# Changes to a helical minibinder against UPF0301 protein EYN71_12225

The target was the UPF0301 protein EYN71_12225 from Bacteroidota, or possibly one domain of it. Its site brought together an N-terminal loop and a stretch of helix and loop near the C terminus.

Target sequence: MAPNNLKPKKGRLLISKPYLHDPYFKRSVVLLTEHNKEGSVGFILNKQVDLNIGEAIEEFPEFESKLFLGGPVEKDSLYYIHTMGDTISDSVQIAKGIYWGGNFEVLKVLIENKKIKQSELKFFMGYSGWSSDQLAHELKNDSWIVADINKTDIINDLPENLWANLLRGMGKDYAVLANFPEHPSLN

Starting binder, 65 residues: MTVEEYAALADRISRRLDALEELIEILERSDGGDSEYGRAVRREYERLRRIYKRVFIAYREAADQ

This is the structural model for those sequences.
């Protein structure tokens, strides 16, 4: 098996190894929104919560969008990624065409006027955080694969398929990881 | 052991790990995690995580054949 040589950075993905057994991070794909000397921050892309945004936020415009568990930190706080950085002020760019946050009132106006589609936006409760050297330690322990987004539709891909599809798209050495057993009898 | 046998073993260990994770969560909510029982549960959880990683390595080696 060839080792992955990419370093973590803002806009890259962390793909958990199949043997990473953790209540939040098993079979997870994390989008890093920050990576520096003080630590790292990201959102788990593929852990859907059975709750729509309108159920979580009072007086939210009509919009069918499931929430995702972005991570264990501040699980009561709402975060979002989107493709509307030129329109939603104060958005922070994390990769080409991908932003997080920004003016929430502008977001609601875009939704009310049907100027943003479900395919352009993803909501999270909470986020994932790593202290200073914590992520480097986990990488040294072979817990994660670092990958570029490339052509992956991280907003629209079905959450249940994202982890395996990313691995299969990275070549035979990584595709074998996607075949590592999960809980087929409990699915 | 065959690839299929390693897969079955990994599945069994993973189900046990899930059960221990649930138990640890319950104990931490009640502050029982610091008890002798809670510490024993944590030790077993970490032991099985190490075994799970070894089974993955064996599965990968068998699948590479």
């Amino acid at each position: 098996m060839a080792p992955n040589n990419l370093k973590p950075k803002k806009g890259r993905l962390l793909i958990s190894k199949p043997y990473l057994h953790d209540p939040y991070f098993k079979r997870s794909v994390v989008l890093l929104t920050e990576h520096n000397k003080e630590g790292s921050v990201g959102f788990i892309l593929n852990k859907q919560v059975d709750l729509n945004i309108g159920e979580a936020i009072e007086e939210f415009p009509e919009f069918e969008s499931k929430l995702f568990l972005g991570g264990p930190v501040e699980k009561d706080s709402l975060y979002y990624i989107h493709t509307m950085g030129d329109t939603i002020s104060d958005s922070v760019q994390i990769a080409k065409g991908i932003y997080w946050g920004g003016n929430f009132e502008v977001l609601k106006v875009l939704i009310e006027n049907k100027k943003i589609k479900q395919s352009e936006l993803k909501f999270f409760m909470g986020y994932s955080g790593w202290s200073s050297d914590q992520l480097a330690h986990e990488l040294k322990n072979d817990s994660w694969i670092v990958a570029d987004i490339n052509k992956t539709d991280i907003i629209n891909d079905l959450p249940e398929n994202l982890w395996a599809n990313l691995l299969r798209g990275m070549g035979k050495d990584y595709a074998v990881l996607a075949n590592f057993p999960e809980h087929p009898s409990l699915n | 052991m065959t690839v299929e046998e390693y897969a079955a073993l990994a599945d069994r260990i993973s189900r046990r790990l899930d059960a221990l994770e649930e138990l640890i969560e319950i104990l931490e909510r009640s502050d029982g995690g610091d008890s002798e029982y809670g510490r024993a549960v944590r030790r077993e959880y970490e032991r099985l995580r190490r075994i799970y990683k070894r089974v993955f390595i064996a599965y990968r080696e068998a699948a590479d054949q």

The binder's first helix met target His21, Pro23, Lys26, Phe180 and Pro181. Its second lay against target Pro18, Tyr19, His21, Leu177 and Phe180. All structures and effects on binding described here were computed, not measured in a laboratory. Each variant was made from the best design so far, called the template.

1. Y59W enlarged a tyrosine on the second helix that rested against target Phe180. Relative to the template, the variant was predicted to bind better. The tryptophan kept that contact and reached target Asn179 and Pro181, while binder Arg60 settled against target Val176. The broader indole ring probably covered more of this surface. The change was carried forward.

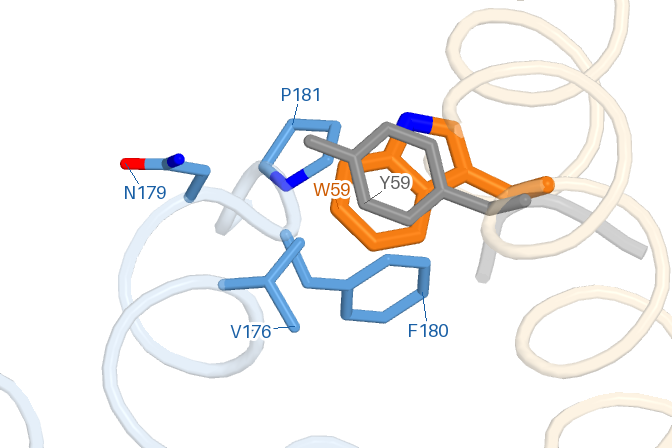
Y59W beside target Val176, Asn179, Phe180 and Pro181, with the old side chain gray, the new one orange and target residues blue. Here and below, any dashes link polar atoms that lie close in one sampled model; the description keeps to bonds found in a majority of the models.

2. D18L/R49L/F56K/W59I altered both helices. Binder Asp18 had formed a salt bridge with target Lys26, and Arg49 a hydrogen bond to the target His21 backbone. Binder Phe56 had nestled among target Pro18, Tyr19, Leu177 and Phe180, with Trp59 covering target Asn179 through Pro181. The computed outcome was strongly negative for binding, and the template stayed. No reliable binding arrangement emerged. A charged lysine in a nonpolar patch was a plausible cause, though any of the changes could have contributed.

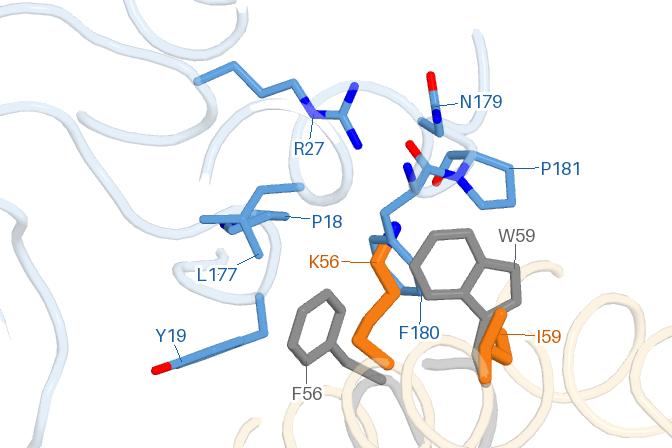
F56K/W59I laid onto the template's pose, near target Pro18, Tyr19, Leu177 and Phe180.

3. D11M/R60E replaced a first-helix aspartate hydrogen-bonded to target His183, and a second-helix arginine that touched target Met1, Val176 and the Asp173 backbone. The pair was predicted to help binding and entered the template. Binder Met11 lay against target Pro181, while Glu60 only grazed target Leu177. Methionine's flexible, nonpolar chain may have suited the proline ring, but neither change was tried alone.

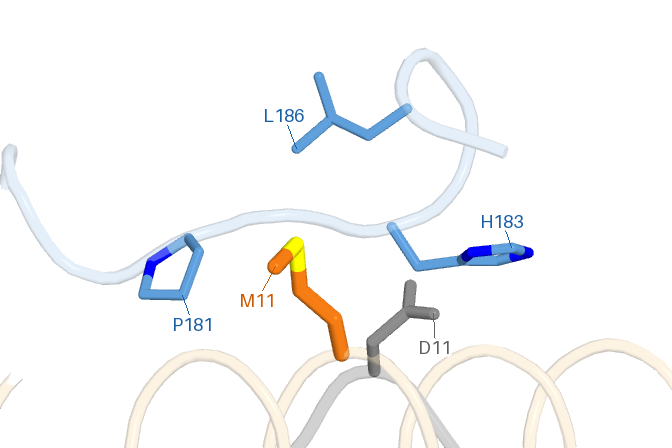
D11M beside target Pro181, His183 and Leu186.

4. E21Y/Y52M/W59F/A63W removed a first-helix glutamate that engaged target His21, Asp22, Pro23 and Lys26. On the second helix, Tyr52 had touched target Tyr19, His21 and Phe180, Trp59 had covered target Val176, Asn179 and Phe180, and Ala63 had no regular partner. Following these changes, the modelled complex was far less stable, and they were dropped. The binder could not be placed with confidence, perhaps because the aromatic surface facing target Phe180 had been reshaped.

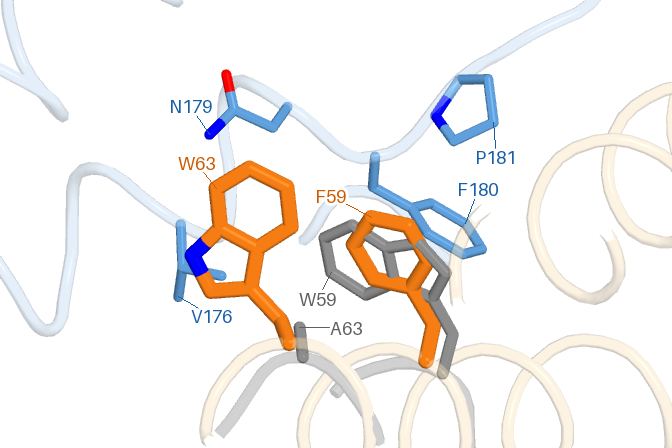
W59F/A63W with target Val176, Asn179, Phe180 and Pro181.

5. M11R/S14E/E21L/R49K changed the methionine on target Pro181 and three binder residues hydrogen-bonded to target His21. Predicted binding was about the same as for the template, which was retained. Binder Arg11 still met target Pro181, Leu21 and Lys49 leaned on target His21, and Glu14 scarcely reached it. Binder Asp18 and Tyr45 gained hydrogen bonds to that histidine as Tyr52 lost touch with it, so rearrangement may have offset the losses.

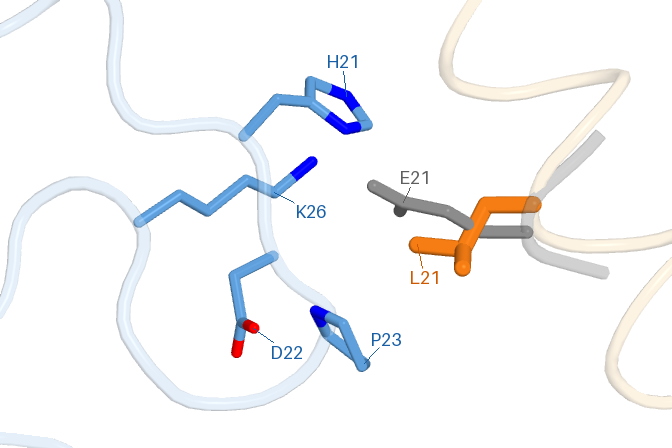
E21L beside target His21, Asp22, Pro23 and Lys26.

6. D64R reversed a charge at the end of the second helix, where the aspartate had made no lasting contact. Against the template, the computed outcome was positive for binding, and the change was kept. The arginine lay along target Asp173, forming a salt bridge and a hydrogen bond to its backbone. A long, positive side chain probably suited this acidic edge of the site.

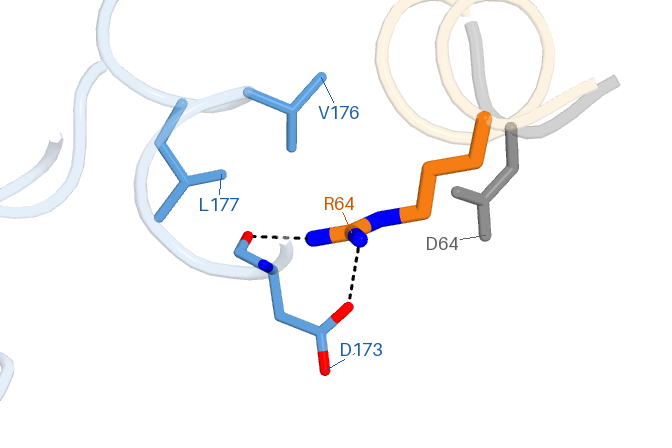
D64R beside target Asp173, Val176 and Leu177.

7. Y52L/F56M removed two rings from the second helix. Both had touched target Tyr19 and Phe180, and between them they also covered target Pro18, His21 and Leu177. The pair was predicted to hurt binding severely and was discarded. There was no dependable pose to inspect. Since both replacements were hydrophobic, ring shape and bulk probably mattered at one or both positions.

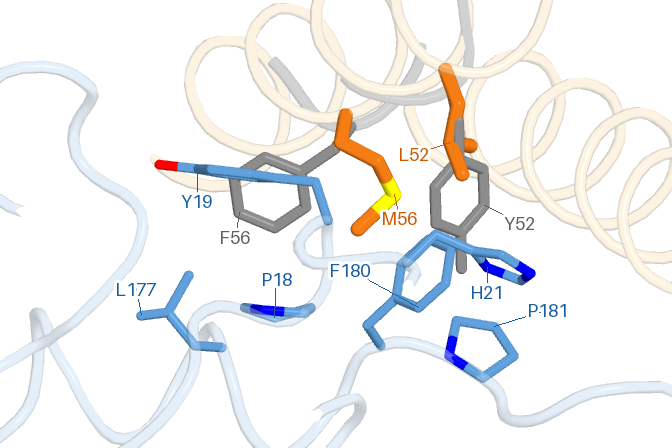
Y52L/F56M with target Pro18, Tyr19, His21, Leu177 and Phe180.

8. L17K/D18V/E21D/F56L altered binder Phe56, in the same nonpolar patch, and three first-helix residues. Of these, Leu17 had touched target His21, Asp18 had bonded to target Lys26 and His183, and Glu21 had engaged target His21, Pro23 and Lys26. Afterward the complex was predicted to be much less stable, so the template stood. Its geometry was too uncertain to assign contacts. Losing the ring, disrupting the polar contacts, or both could have been responsible.

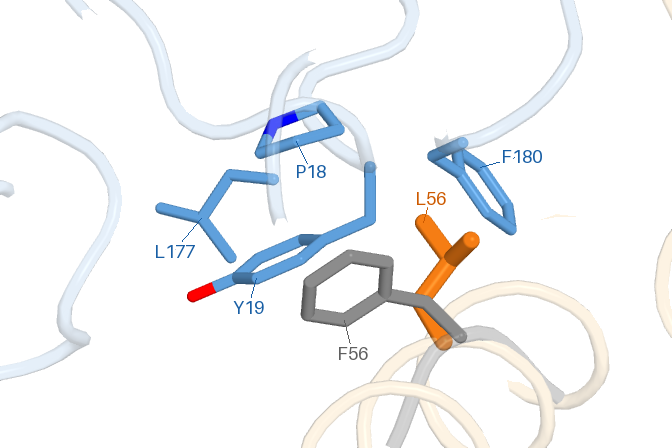
F56L laid onto the template's pose, among target Pro18, Tyr19, Leu177 and Phe180.

9. R15Q/E21K/W59F/E60D again involved both helices. Binder Arg15 had rested on target His183, Glu21 had paired with target Lys26 and His21, Trp59 had covered target Val176, Asn179 and Phe180, and Glu60 had brushed target Leu177. Relative to the template, this variant was expected to bind far worse, and it was set aside. No convincing pose was found. Placing lysine near target Lys26 and shrinking the indole were both reasonable suspects.

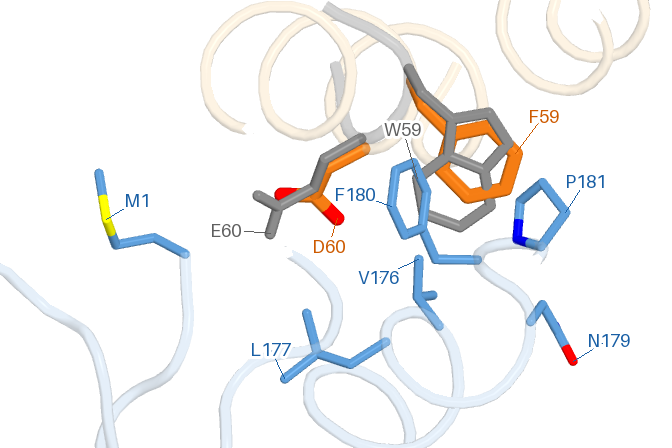
W59F/E60D with target Val176, Leu177, Asn179 and Phe180.

10. Y6L/A7N/S14D/R15G lay entirely on the first helix. Binder Tyr6 had no consistent partner, Ala7 touched target Pro181, Ser14 hydrogen-bonded to target His21, and Arg15 leaned on target His183. The computed outcome favored binding, and all four changes were adopted. Binder Asp14 kept the bond to target His21 and added a salt bridge to target Lys26 and a hydrogen bond to the target His183 backbone, despite approaching the like-charged target Glu182. Binder Met11 also reached that glutamate, while Leu6, Asn7 and Gly15 found no new partners. The aspartate's network was the likeliest explanation, although it was not isolated.

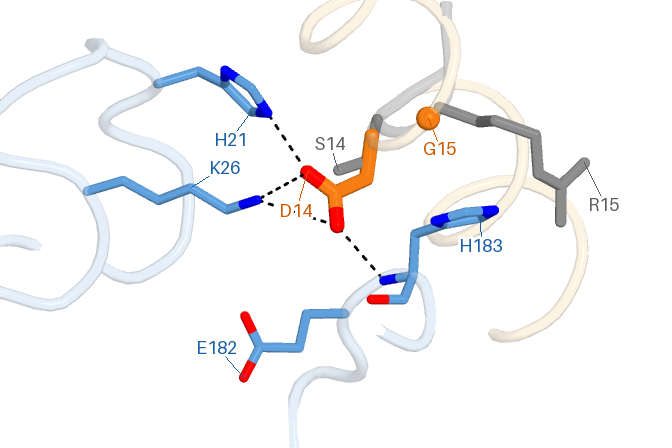
S14D/R15G beside target His21, Lys26, Glu182 and His183.

11. E21V/I26A replaced the glutamate that hydrogen-bonded to target His21 and touched target Asp22 and Pro23, along with a first-helix isoleucine outside the interface. The pair was predicted to hurt binding and was not kept. Binder Val21 met only target Pro23, Asn7 left target Pro181, and Asp14 lost its hydrogen bonds to target His21 and His183. Because leucine had been tolerated at position 21 in variant 5, the charge seemed dispensable. Valine's shorter reach, or altered internal packing from I26A, may have shifted the helix.

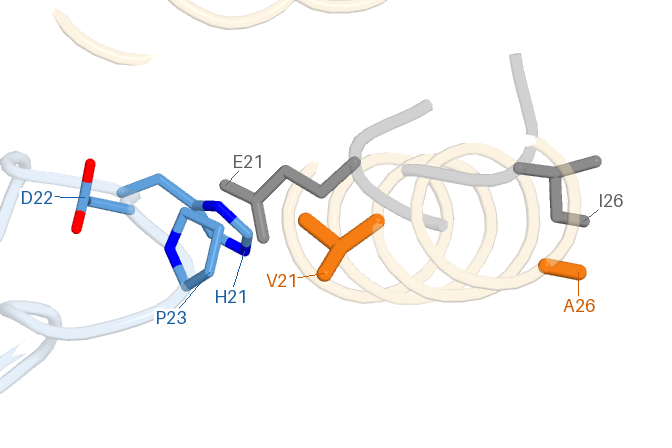
E21V/I26A with target His21, Asp22 and Pro23.

12. R49K, now alone, replaced the second-helix arginine that hydrogen-bonded to the backbone of target His21. Following the change, the modelled complex was about equally stable, and the template kept arginine. Lysine rested against the histidine without that bond, suggesting that simple contact served about as well.

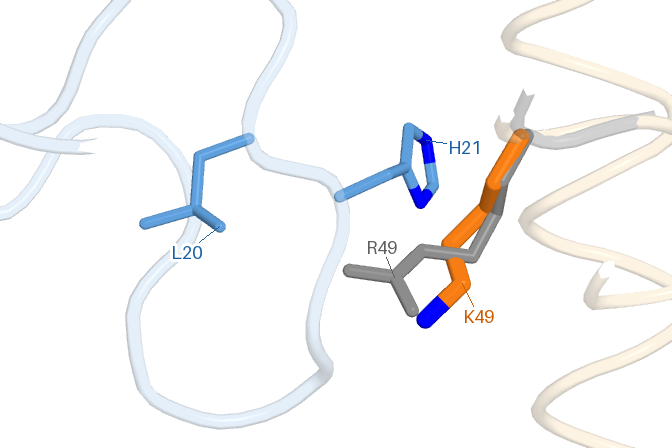
R49K beside target Leu20 and His21.

13. A19E added a charge on the first helix, where the alanine had not consistently met the target. The variant was predicted to bind much like the template and was not adopted. The glutamate found no partner either, presumably because it faced away from the site.

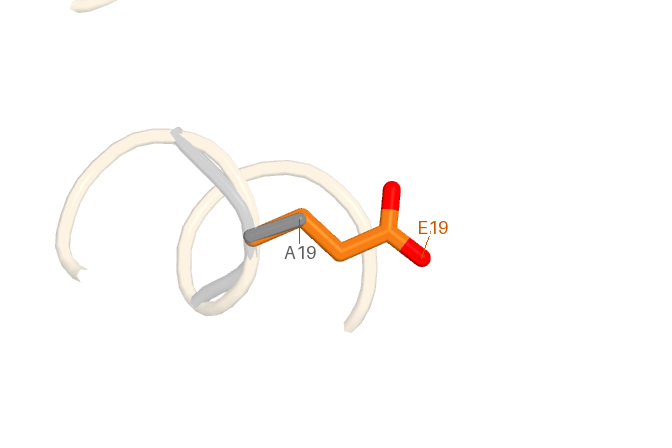
A19E, with no target residue near enough to draw.

14. E60I replaced a second-helix glutamate that only skimmed target Met1 and Leu177. The computed outcome was negative for binding, so glutamate stayed. Isoleucine gained contact with target Val176, but binder Arg64, one turn along, no longer lay against target Asp173. The new nonpolar contact apparently came at the expense of a more useful one.

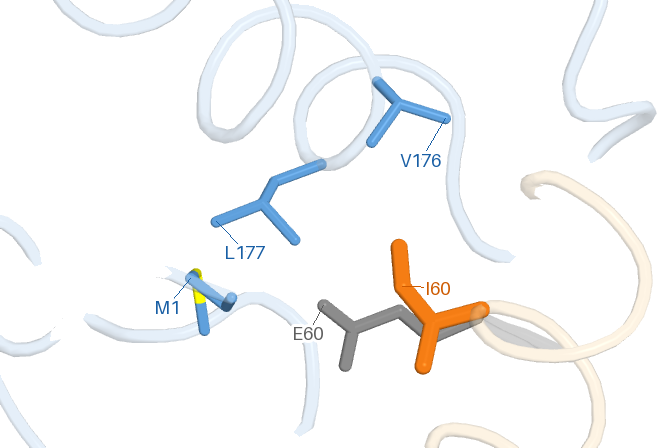
E60I beside target Met1, Val176 and Leu177.

15. L17I moved the branch point of a first-helix side chain resting on target His21. It made little difference to predicted binding, and leucine was retained. Isoleucine touched the same histidine, so either aliphatic shape seemed adequate.

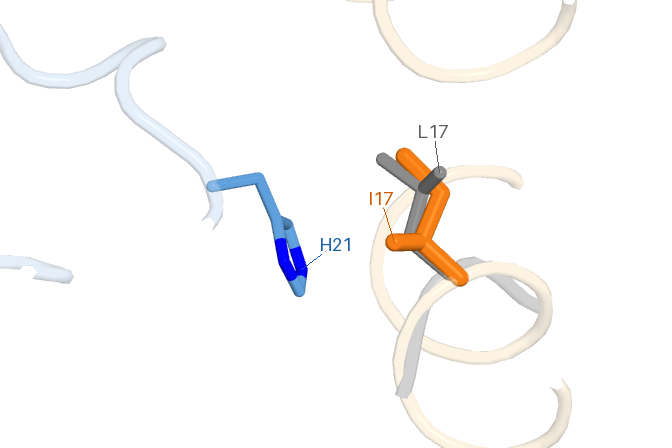
L17I beside target His21.

16. L6A/M11R/D14E/A63V lengthened binder Asp14, which linked target His21, Lys26 and His183, and replaced Met11, which covered target Pro181 through His183. Binder Leu6 had no regular partner, and Ala63 just reached target Val176. Following these changes, the complex was predicted to be less stable, and the template stood. Binder Val63 settled on target Val176, but Arg11 lacked methionine's contact with target Glu182. Binder Glu14 touched that glutamate and kept the bond to the target His183 backbone, but lost target His21 and Lys26. Arg11 and Glu14 had both been tolerated in variant 5, when the template had serine at 14, so giving up the aspartate's network was the likely cost.

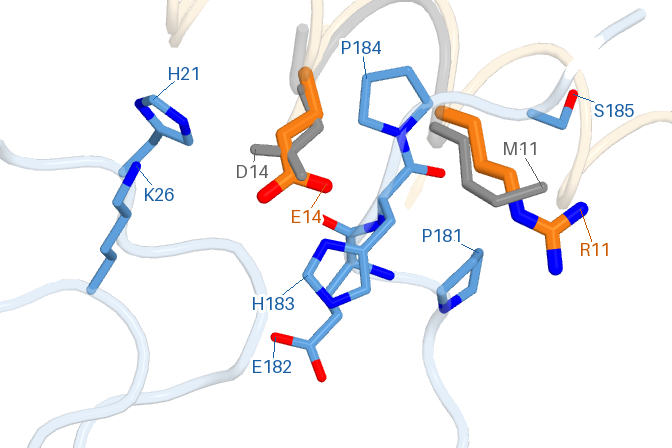
M11R/D14E with target His21, Lys26, Pro181, Glu182 and His183.

The best design was variant 10, which carried Y6L/A7N/D11M/S14D/R15G/Y59W/R60E/D64R and was predicted to bind far better than the start, with a confidently modelled interface.

Final sequence: MTVEELNALAMRIDGRLDALEELIEILERSDGGDSEYGRAVRREYERLRRIYKRVFIAWEEAARQ

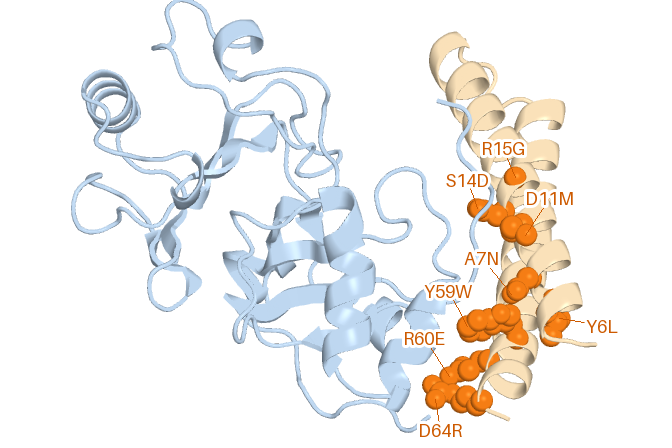
The whole final complex, with the target pale blue, the binder pale orange and side chains that differ from the start as orange spheres.

On the binder's second helix, the predictions favored an aromatic face: Tyr52 and Phe56 over target Tyr19 and Phe180, and tryptophan at 59 across target Val176, Asn179 and Phe180. They also favored arginine at 64, opposite target Asp173. Trp59 and Arg64 had the cleanest support, since each improved predicted binding on its own.

On the first helix, they favored methionine at 11 against target Pro181 and a short acid at 14 between target His21, Lys26 and His183, though both arrived with other changes. Binder Asp18 also paired with target Lys26, while binder Leu17, Glu21, Tyr45 and Arg49 surrounded target His21. Isoleucine at 17 and lysine at 49 were tolerated.

The predictions argued against isoleucine at binder position 60, the E21V/I26A pair and, less directly, lengthening Asp14. Above all, they favored leaving the aromatic face intact: every variant that removed or shrank a ring at binder position 52, 56 or 59, always alongside other changes, was predicted to bind far worse.